The target was a DUF4429 domain-containing protein from Bacillus.

Target sequence: MKSVKLVTGKLTVDNEKVTIKPNMINRLLGKRTIDIYFEDITKVDVRKPSLFTRGVISFKFTPRTGYKKGKIGLASQDNSLIFKKKHRKFIAEVVSTIGK

Starting minibinder: MSKSQKFYVKAYFAIDSMTKEEFDYVTKQYFKFKKKLKKQGASKEELEQNEQLYQEVVEEYEDMLNQ

Predicted complex (target, then binder):
């Protein structure tokens, strides 16, 4: 199990799922902690950090119960996190772990 | 959201264009909110939330300076 605090929340990765826990700012904006199991993930999108933008990791997945469709790939979605250049090694490890 | 919560949210999303003067104002407001909360007898949780929100803004400002 590995857990790293990113910009908009904490990303925890164990052997079967990721957990996204929003920071206090984003909790005030209505974001909730979610678990996404690897077997449900259909795609992991990564936008690399640049001079003017921070990185984004997004987990496209099939919802397990009760259908509620949200916007995919947007940093404001519960299934996305913003990260910085210093987090690149961890993000690469997460992508590698999911891709097994 | 409370007045202080709205203030921190606004500051957080303005960080990339924040000047030193604007950040100093955020710090000044933090101490003002903290003093007001203590005077009003705010709970431990309310004081901790005020501290955590401020620290999230501080971390983003410092990271912006080091990019």
């Amino acid at each position: 199990m590995k857990s790293v605090k990113l910009v908009t929340g904490k990303l925890t990765v164990d052997n079967e799922k990721v957990t996204i826990k929003p920071n206090m700012i984003n909790r005030l904006l209505g974001k909730r902690t979610i678990d996404i199991y690897f077997e449900d993930i259909t795609k992991v999108d990564v936008r690399k950090p640049s001079l003017f933008t921070r990185g984004v990791i997004s987990f496209k997945f099939t919802p397990r119960t009760g259908y509620k469709k949200g916007k995919i790939g947007l940093a404001s979605q519960d299934n996305s996190l913003i990260f910085k250049k210093k987090h690149r090694k961890f993000i690469a490890e997460v992508v590698s772990t999911i891709g097994k | 959201m409370s007045k202080s919560q709205k203030f921190y949210v606004k500051a957080y999303f303005a960080i990339d264009s924040m000047t030193k003067e604007e950040f100093d104002y955020v710090t000044k407001q933090y101490f003002k909110f903290k003093k007001k909360l203590k005077k009003q007898g705010a709970s431990k949780e309310e004081l901790e939330q005020n501290e955590q929100l401020y620290q999230e803004v501080v971390e983003e400002y410092e990271d912006m300076l080091n990019q």

All structures were computer models, and the effects on binding were predicted from their interfaces, so nothing here was measured.

## Mutant 1: Y12L/K28E

The Y12L/K28E mutant was predicted to leave the binder far less able to bind the target. In the starting design, the initial baseline, Tyr12 on helix 1 lay against target Ile25 and hydrogen-bonded to target Asn23 and the Val7 backbone. Binder Lys28, on helix 2, had no steady partner. The mutant could not be placed reliably, and I suspected the loss of the aromatic side chain, though the substitutions were not separated.

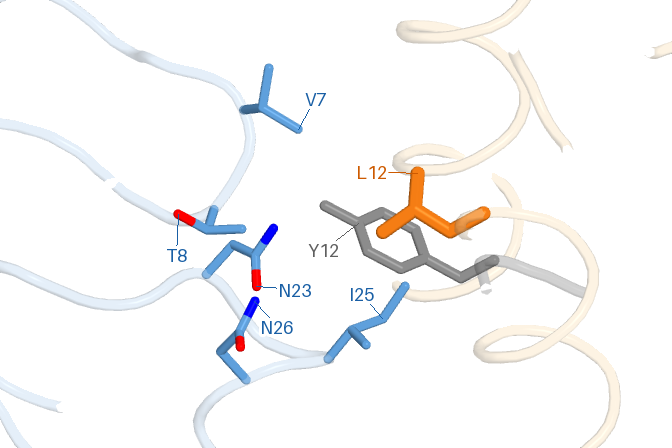
Y12L beside target Val7, Thr8, Asn23, Ile25 and Asn26, with the old side chain gray, the new one orange and target residues blue. Each close-up shows one of several predicted models, with close polar atoms joined by dashes; the text counts only contacts that most of the models share.

## Mutant 2: M1S/E59K

As a variant of the baseline, M1S/E59K was a much weaker binder in the prediction. Binder Met1 had rested on target Leu28, while Glu59 on helix 3 formed a salt bridge with target Lys5. No dependable binding mode remained. Either losing a greasy contact or setting lysine against lysine could have been responsible.

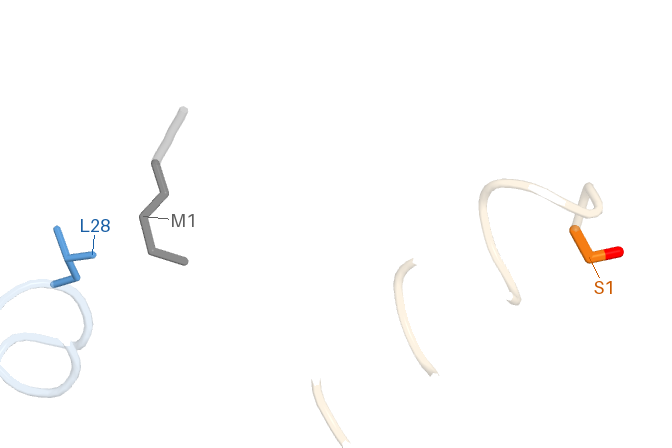
M1S near target Leu28, with the mutant laid onto the baseline's pose.

## Mutant 3: Q52L/E56G

Q52L/E56G, applied to the baseline, yielded a far looser predicted binder. On binder helix 3, Gln52 had touched target Met24, and Glu56 had fitted against target Asn23, Met24 and Ile25, hydrogen-bonding to the Met24 and Ile25 backbone. The mutant's placement was uncertain. Glycine removed that bonding side chain and may have loosened the helix, although Leu52 could have contributed.

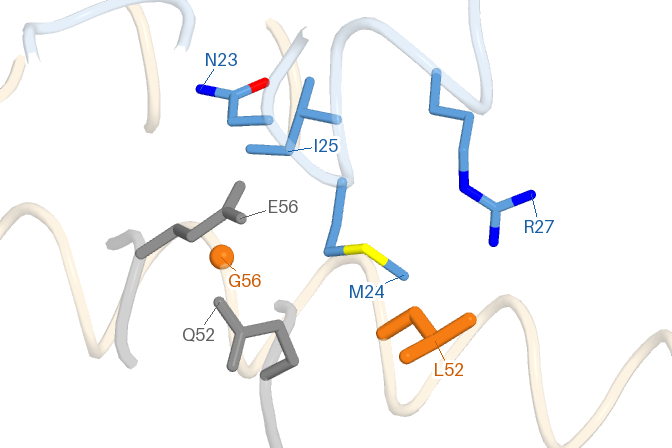
E56G and Q52L with target Asn23, Met24, Ile25 and Arg27.

## Mutant 4: E56Q

Honestly, the modelled E56Q mutant looked like a step backward. Glutamine kept the length of binder Glu56 but not its charge, and no convincing complex emerged. A carboxylate is well suited to accepting hydrogen bonds from exposed backbone amides at the start of a helix. I inferred that Glu56 capped the target helix at Met24 and Ile25, a job a neutral amide would do less well.

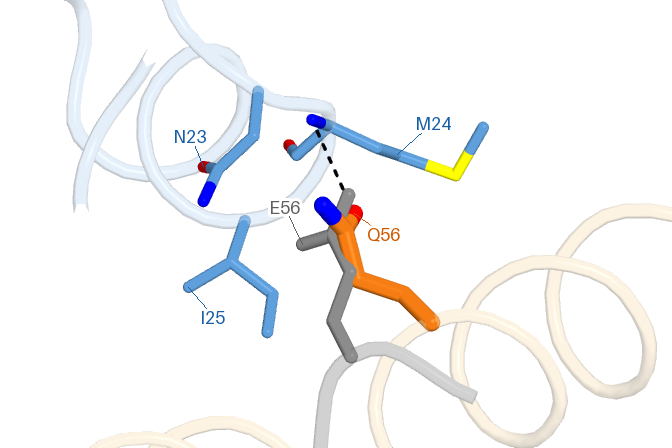
E56Q beside target Asn23, Met24 and Ile25.

## Mutant 5: M1V/L53Q

Against this target, M1V/L53Q was computed to be a much worse binder than the baseline. Binder Leu53, on helix 3, had nestled among target Met24, Ile25 and Leu28, sharing the last with binder Met1. The mutant found no well-defined position. A polar glutamine on that hydrophobic patch seemed the likelier problem, but the shorter side chain at position 1 could not be cleared.

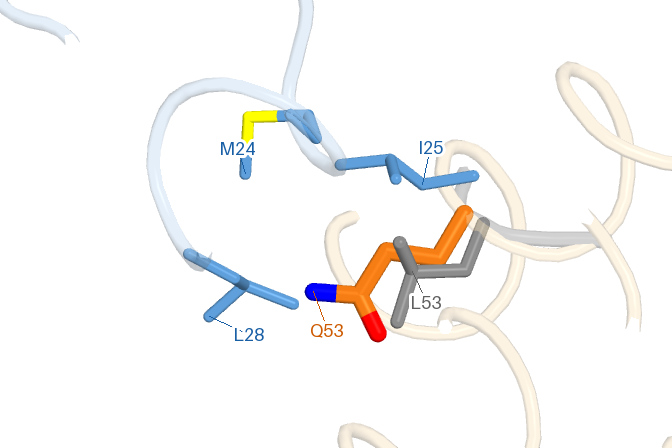
L53Q with target Met24, Ile25 and Leu28.

## Mutant 6: Q52M/E56M

The Q52M/E56M mutant lost predicted affinity. Both original binder residues had touched target Met24, so methionines might have offered it compatible company. Methionine could not replace the backbone hydrogen bonds made by Glu56, however, which plausibly outweighed any hydrophobic gain. The complex was too uncertain to show new contacts.

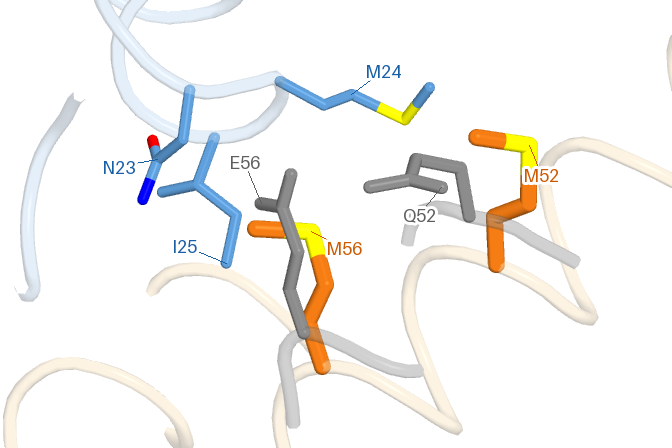
E56M and Q52M near target Asn23, Met24 and Ile25.

## Mutant 7: E56K/D63N

E56K/D63N was expected to leave the binder far less able to bind. Binder Asp63, late in helix 3, had formed salt bridges with target Lys84 and Lys86. The substitutions neutralized that acid and reversed the charge facing the start of the target helix. Both looked electrostatically unfavorable, but I had no trustworthy complex and could not divide the cost.

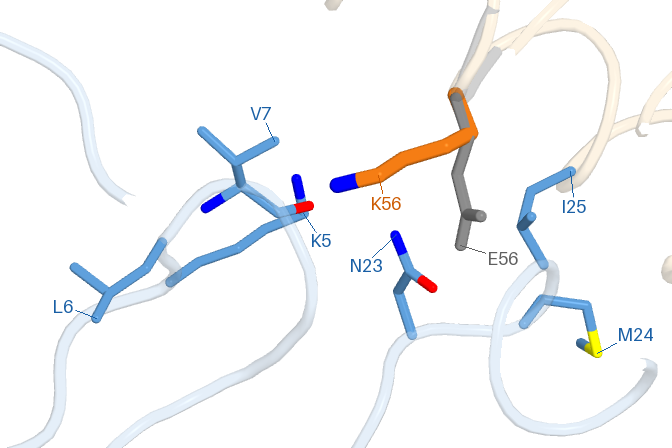
E56K laid onto the baseline's pose, with target Lys5, Leu6, Val7, Asn23, Met24 and Ile25.

## Mutant 8: E56H

As a variant of the baseline, E56H was a much weaker predicted binder, with no settled orientation on the target. Histidine can form hydrogen bonds, but its bulky, mostly neutral ring presumably could not meet the backbone of target Met24 and Ile25 as the glutamate had.

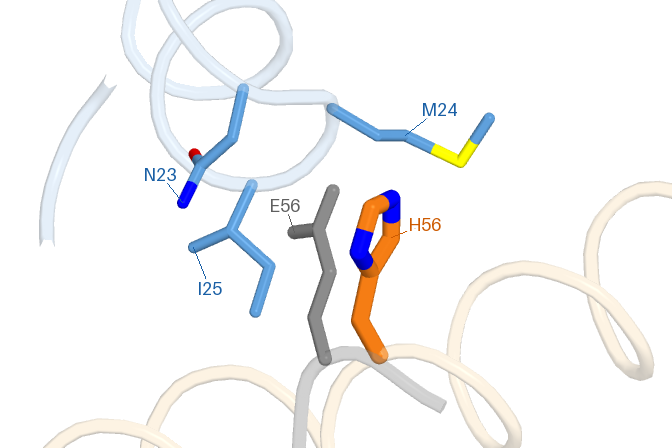
E56H beside target Asn23, Met24 and Ile25.

## Mutant 9: Q67V

Q67V yielded a binder computed to be about equivalent to the baseline, and it was not carried forward. The binder's terminal Gln67 had only grazed target Arg54 and Lys84, and valine merely brushed target Leu51. Binder Gln49 also lost its contact with target Met24. Neither that contact nor the terminal side chain appeared to matter much.

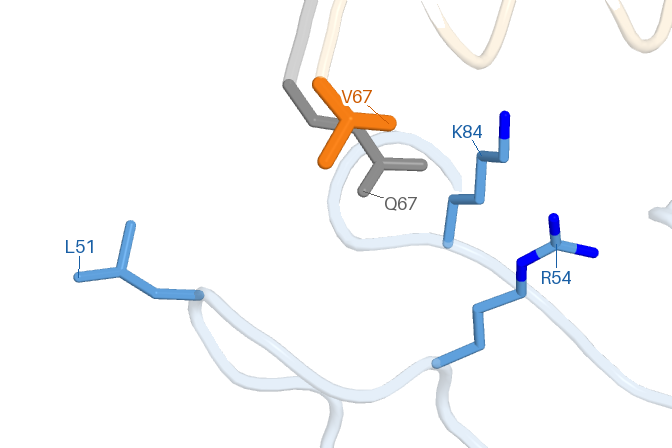
Q67V with target Leu51, Arg54 and Lys84.

## Mutant 10: Y8V

Frankly, Y8V looked like a long step backward in the prediction. Binder Tyr8, on helix 1, had made only glancing contact with target Ile25, yet the mutant could not be positioned with any certainty. The contacts did not explain this. Perhaps the ring supported the binder's own fold, or the β-branched valine sat poorly in the helix.

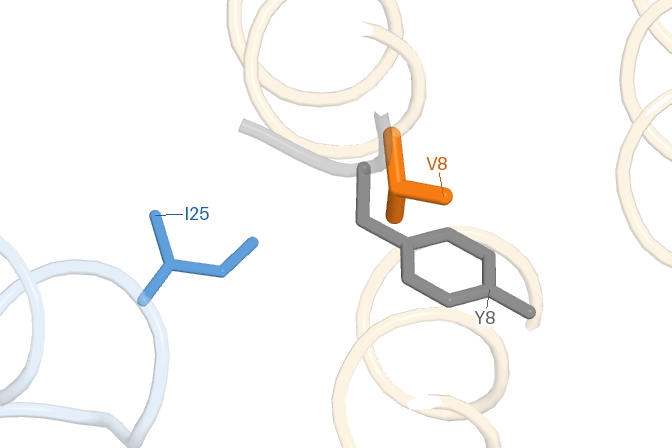
Y8V near target Ile25.

## Mutant 11: Y12F/M64K

Against this target, Y12F/M64K was a better predicted binder, and it became the baseline. Binder Phe12 gave up tyrosine's hydrogen bonds and lay against target Val7 and Ile25, while binder Val9 gained contacts with target Leu28 and Leu29. Position 64, on helix 3, had no steady target contact before or after. The ring at 12 therefore seemed to matter more than its hydroxyl, though an indirect benefit from Lys64 remained possible.

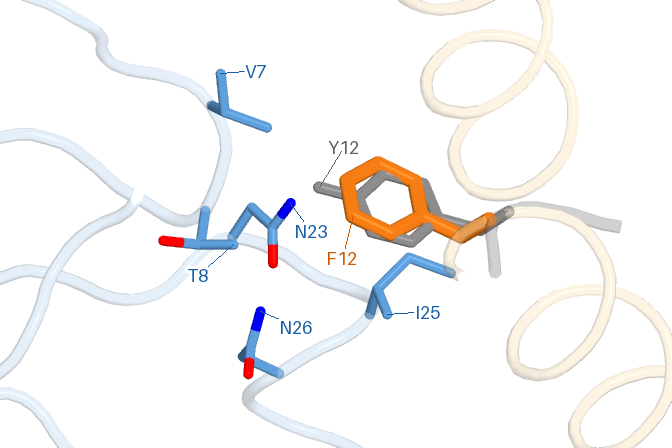
Y12F with target Val7, Thr8, Asn23, Ile25 and Asn26.

## Mutant 12: F13Y/I15V

The F13Y/I15V mutant gained predicted affinity, and both helix 1 substitutions joined the baseline. Binder Phe13 had touched target Ile25 and Leu29; tyrosine touched target Thr8 and Ile25 and hydrogen-bonded to Asn26. Binder Ile15 had skimmed target Arg54, whereas valine had no consistent partner. Meanwhile, binder Glu56 lost its packing against target Met24 and its bond to the Ile25 backbone. The new hydrogen bond was an attractive explanation for the gain, but F13Y was never tested alone.

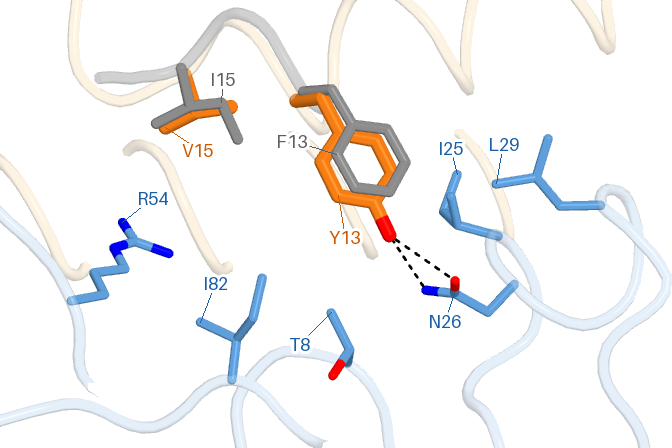
F13Y and I15V with target Thr8, Ile25, Asn26, Leu29, Arg54 and Ile82.

## Mutant 13: E56R

E56R was predicted to leave this binder far less able to engage the target. In the baseline, Glu56 still touched target Asn23 and Ile25 and bonded to the Met24 backbone. With arginine, no credible arrangement emerged. A long, positive hydrogen-bond donor was probably a poor match for backbone amides that needed an acceptor.

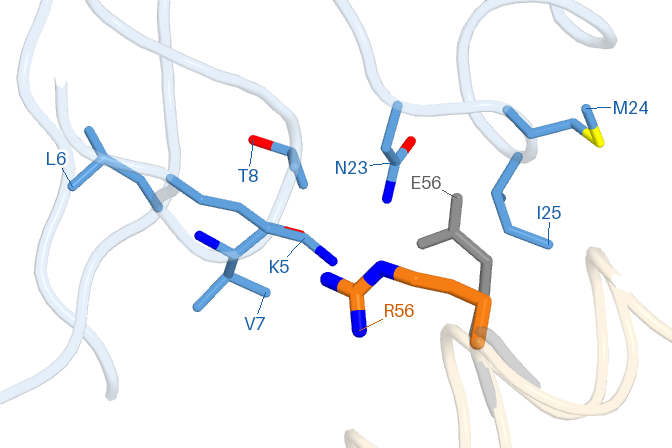
E56R laid onto the baseline's pose, with target Lys5, Leu6, Val7, Thr8, Asn23, Met24 and Ile25.

## Mutant 14: E56I/E59W

As a variant of the baseline, E56I/E59W was a weaker binder in the calculation. Binder Ile56 kept contact with target Ile25 but lost Asn23 and the bond to the Met24 backbone. Binder Trp59 only brushed target Lys5, where glutamate had formed a salt bridge. The added hydrophobic surface apparently did not repay the lost polar interactions.

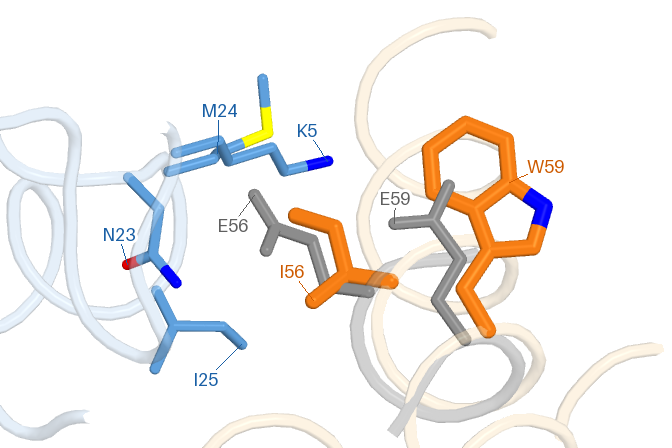
E56I and E59W with target Lys5, Asn23, Met24 and Ile25.

## Mutant 15: Q5N

Q5N, applied to the baseline, yielded a tighter predicted binder and was carried forward. Asparagine, one methylene shorter, kept this helix 1 position against target Leu28. The visible gains lay on binder helix 3: Gln49 and Glu56 touched target Met24 again, and Glu56 recovered its bond to the target's Ile25 backbone. The shorter side chain may have let the whole binder seat more snugly.

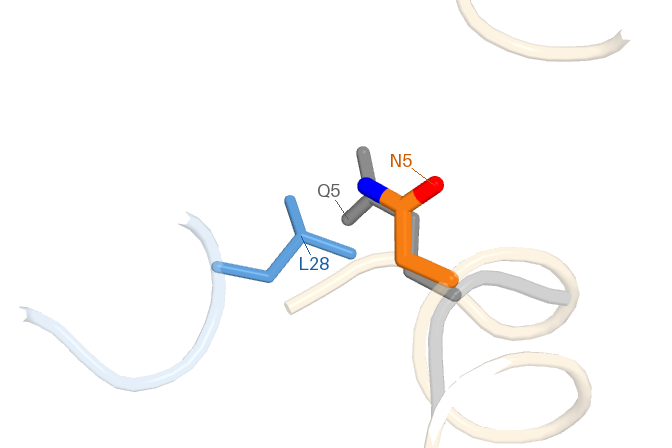
Q5N beside target Leu28.

## Mutant 16: E60Q/D63M

On the prediction, E60Q/D63M looked like a setback. On binder helix 3, the salt bridge from Glu60 to target Lys84 became a hydrogen bond from glutamine. Met63 still leaned on target Lys84 but lacked aspartate's salt bridges to Lys84 and Lys86. Since contact survived at both positions, the result suggested that these lysines favored negative charge, without showing which acid mattered more.

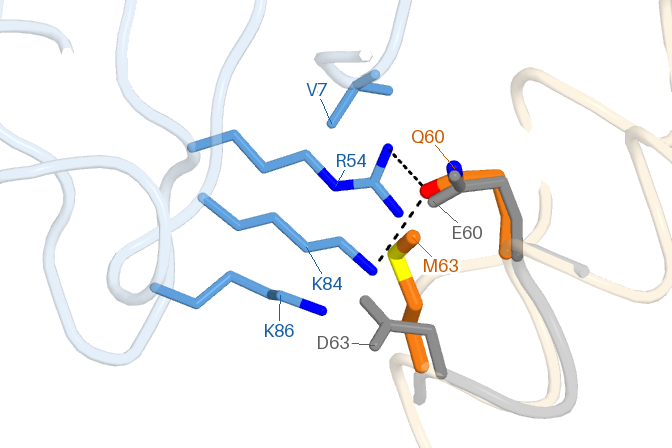
E60Q and D63M with target Val7, Arg54, Lys84 and Lys86.

## Mutant 17: N5A/F12N

Against this target, N5A/F12N was modelled as a far worse binder than the baseline. Binder Asn5 had touched target Leu28, and Phe12 had covered target Val7 and Ile25. The mutant had no reliable placement. As with Y12L/K28E, a large loss accompanied removal of the ring at 12, though again a second substitution clouded the reading.

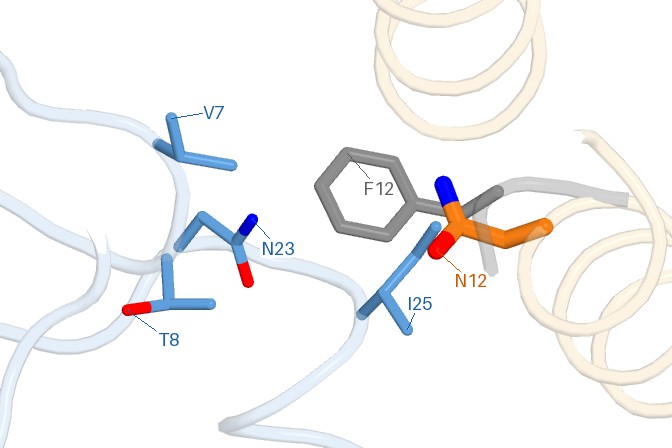
F12N with target Val7, Thr8, Asn23 and Ile25.

## Mutant 18: V9A

The V9A mutant lost a great deal of predicted affinity. Binder Val9, on helix 1, had spanned target Leu28 and Leu29, but alanine reached only Leu29. Alanine generally favors helices, so a gap in the hydrophobic interface seemed a better explanation than a weakened helix.

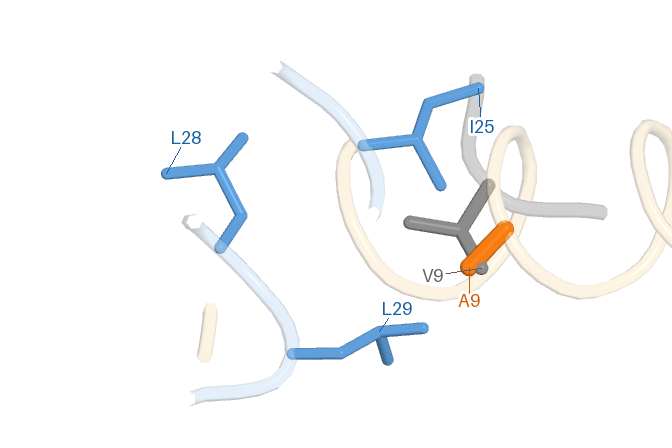
V9A beside target Ile25, Leu28 and Leu29.

## Mutant 19: E56I

E56I alone was expected to leave the binder less able to bind than the baseline. Isoleucine still lay against target Met24 and Ile25, but glutamate's hydrogen bonds to their backbone and to Asn23 were gone, and binder Gln49 slipped off target Met24. Filling the space apparently could not replace the polar bonding, even with binder Glu59 intact.

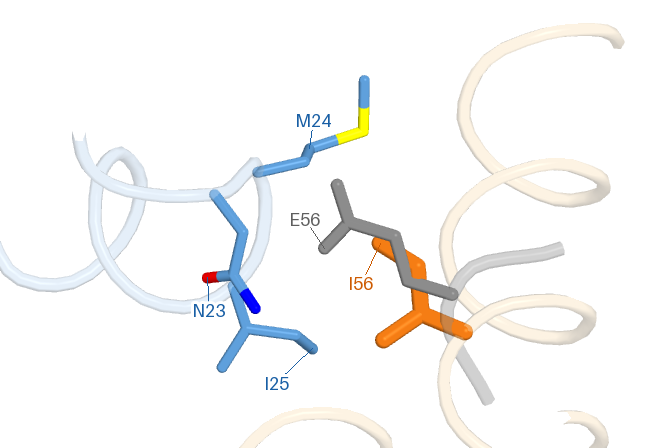
E56I with target Asn23, Met24 and Ile25.

## What the target favored

The best design was mutant 15, which carried Q5N/Y12F/F13Y/I15V/M64K. It was predicted to bind far better than the starting design, and its interface was modelled with confidence.

Final sequence: MSKSNKFYVKAFYAVDSMTKEEFDYVTKQYFKFKKKLKKQGASKEELEQNEQLYQEVVEEYEDKLNQ

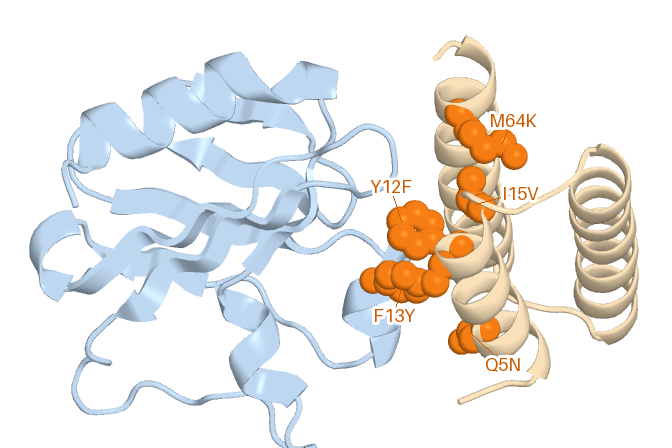
The whole final complex, with the target pale blue, the binder pale orange and side chains that differ from the start as orange spheres.

The predictions favored close hydrophobic cover for the target helix bearing Met24, Ile25, Leu28 and Leu29. Binder Val9 and Leu53 supplied aliphatic side chains, and Phe12 laid a ring across target Val7 and Ile25. Binder Met1, Gln49 and Gln52 added to this cover, as did position 5, where asparagine did better than glutamine. Tyr13 offered a hydrogen bond to target Asn26, though its benefit, like that of Phe12, was seen only in a double mutant.

They also favored acids at the polar sites. The clearest case was binder Glu56, bonded to target Asn23 and the backbone of Met24 and Ile25: every mutant that replaced it fared worse, even with glutamine. In the final model, binder Asp16 paired with target Arg54, Glu59 with target Lys5, Glu60 with target Lys84, and Asp63 with target Lys84 and Lys86.

On these predictions, the things to avoid in the binder were replacing Glu56, shrinking Val9, and assuming that Tyr8 was dispensable because it hardly met the target. The double mutants also argued, less directly, against removing the ring at 12, making position 53 polar, and neutralizing or reversing the helix 3 acids that faced the target's lysines.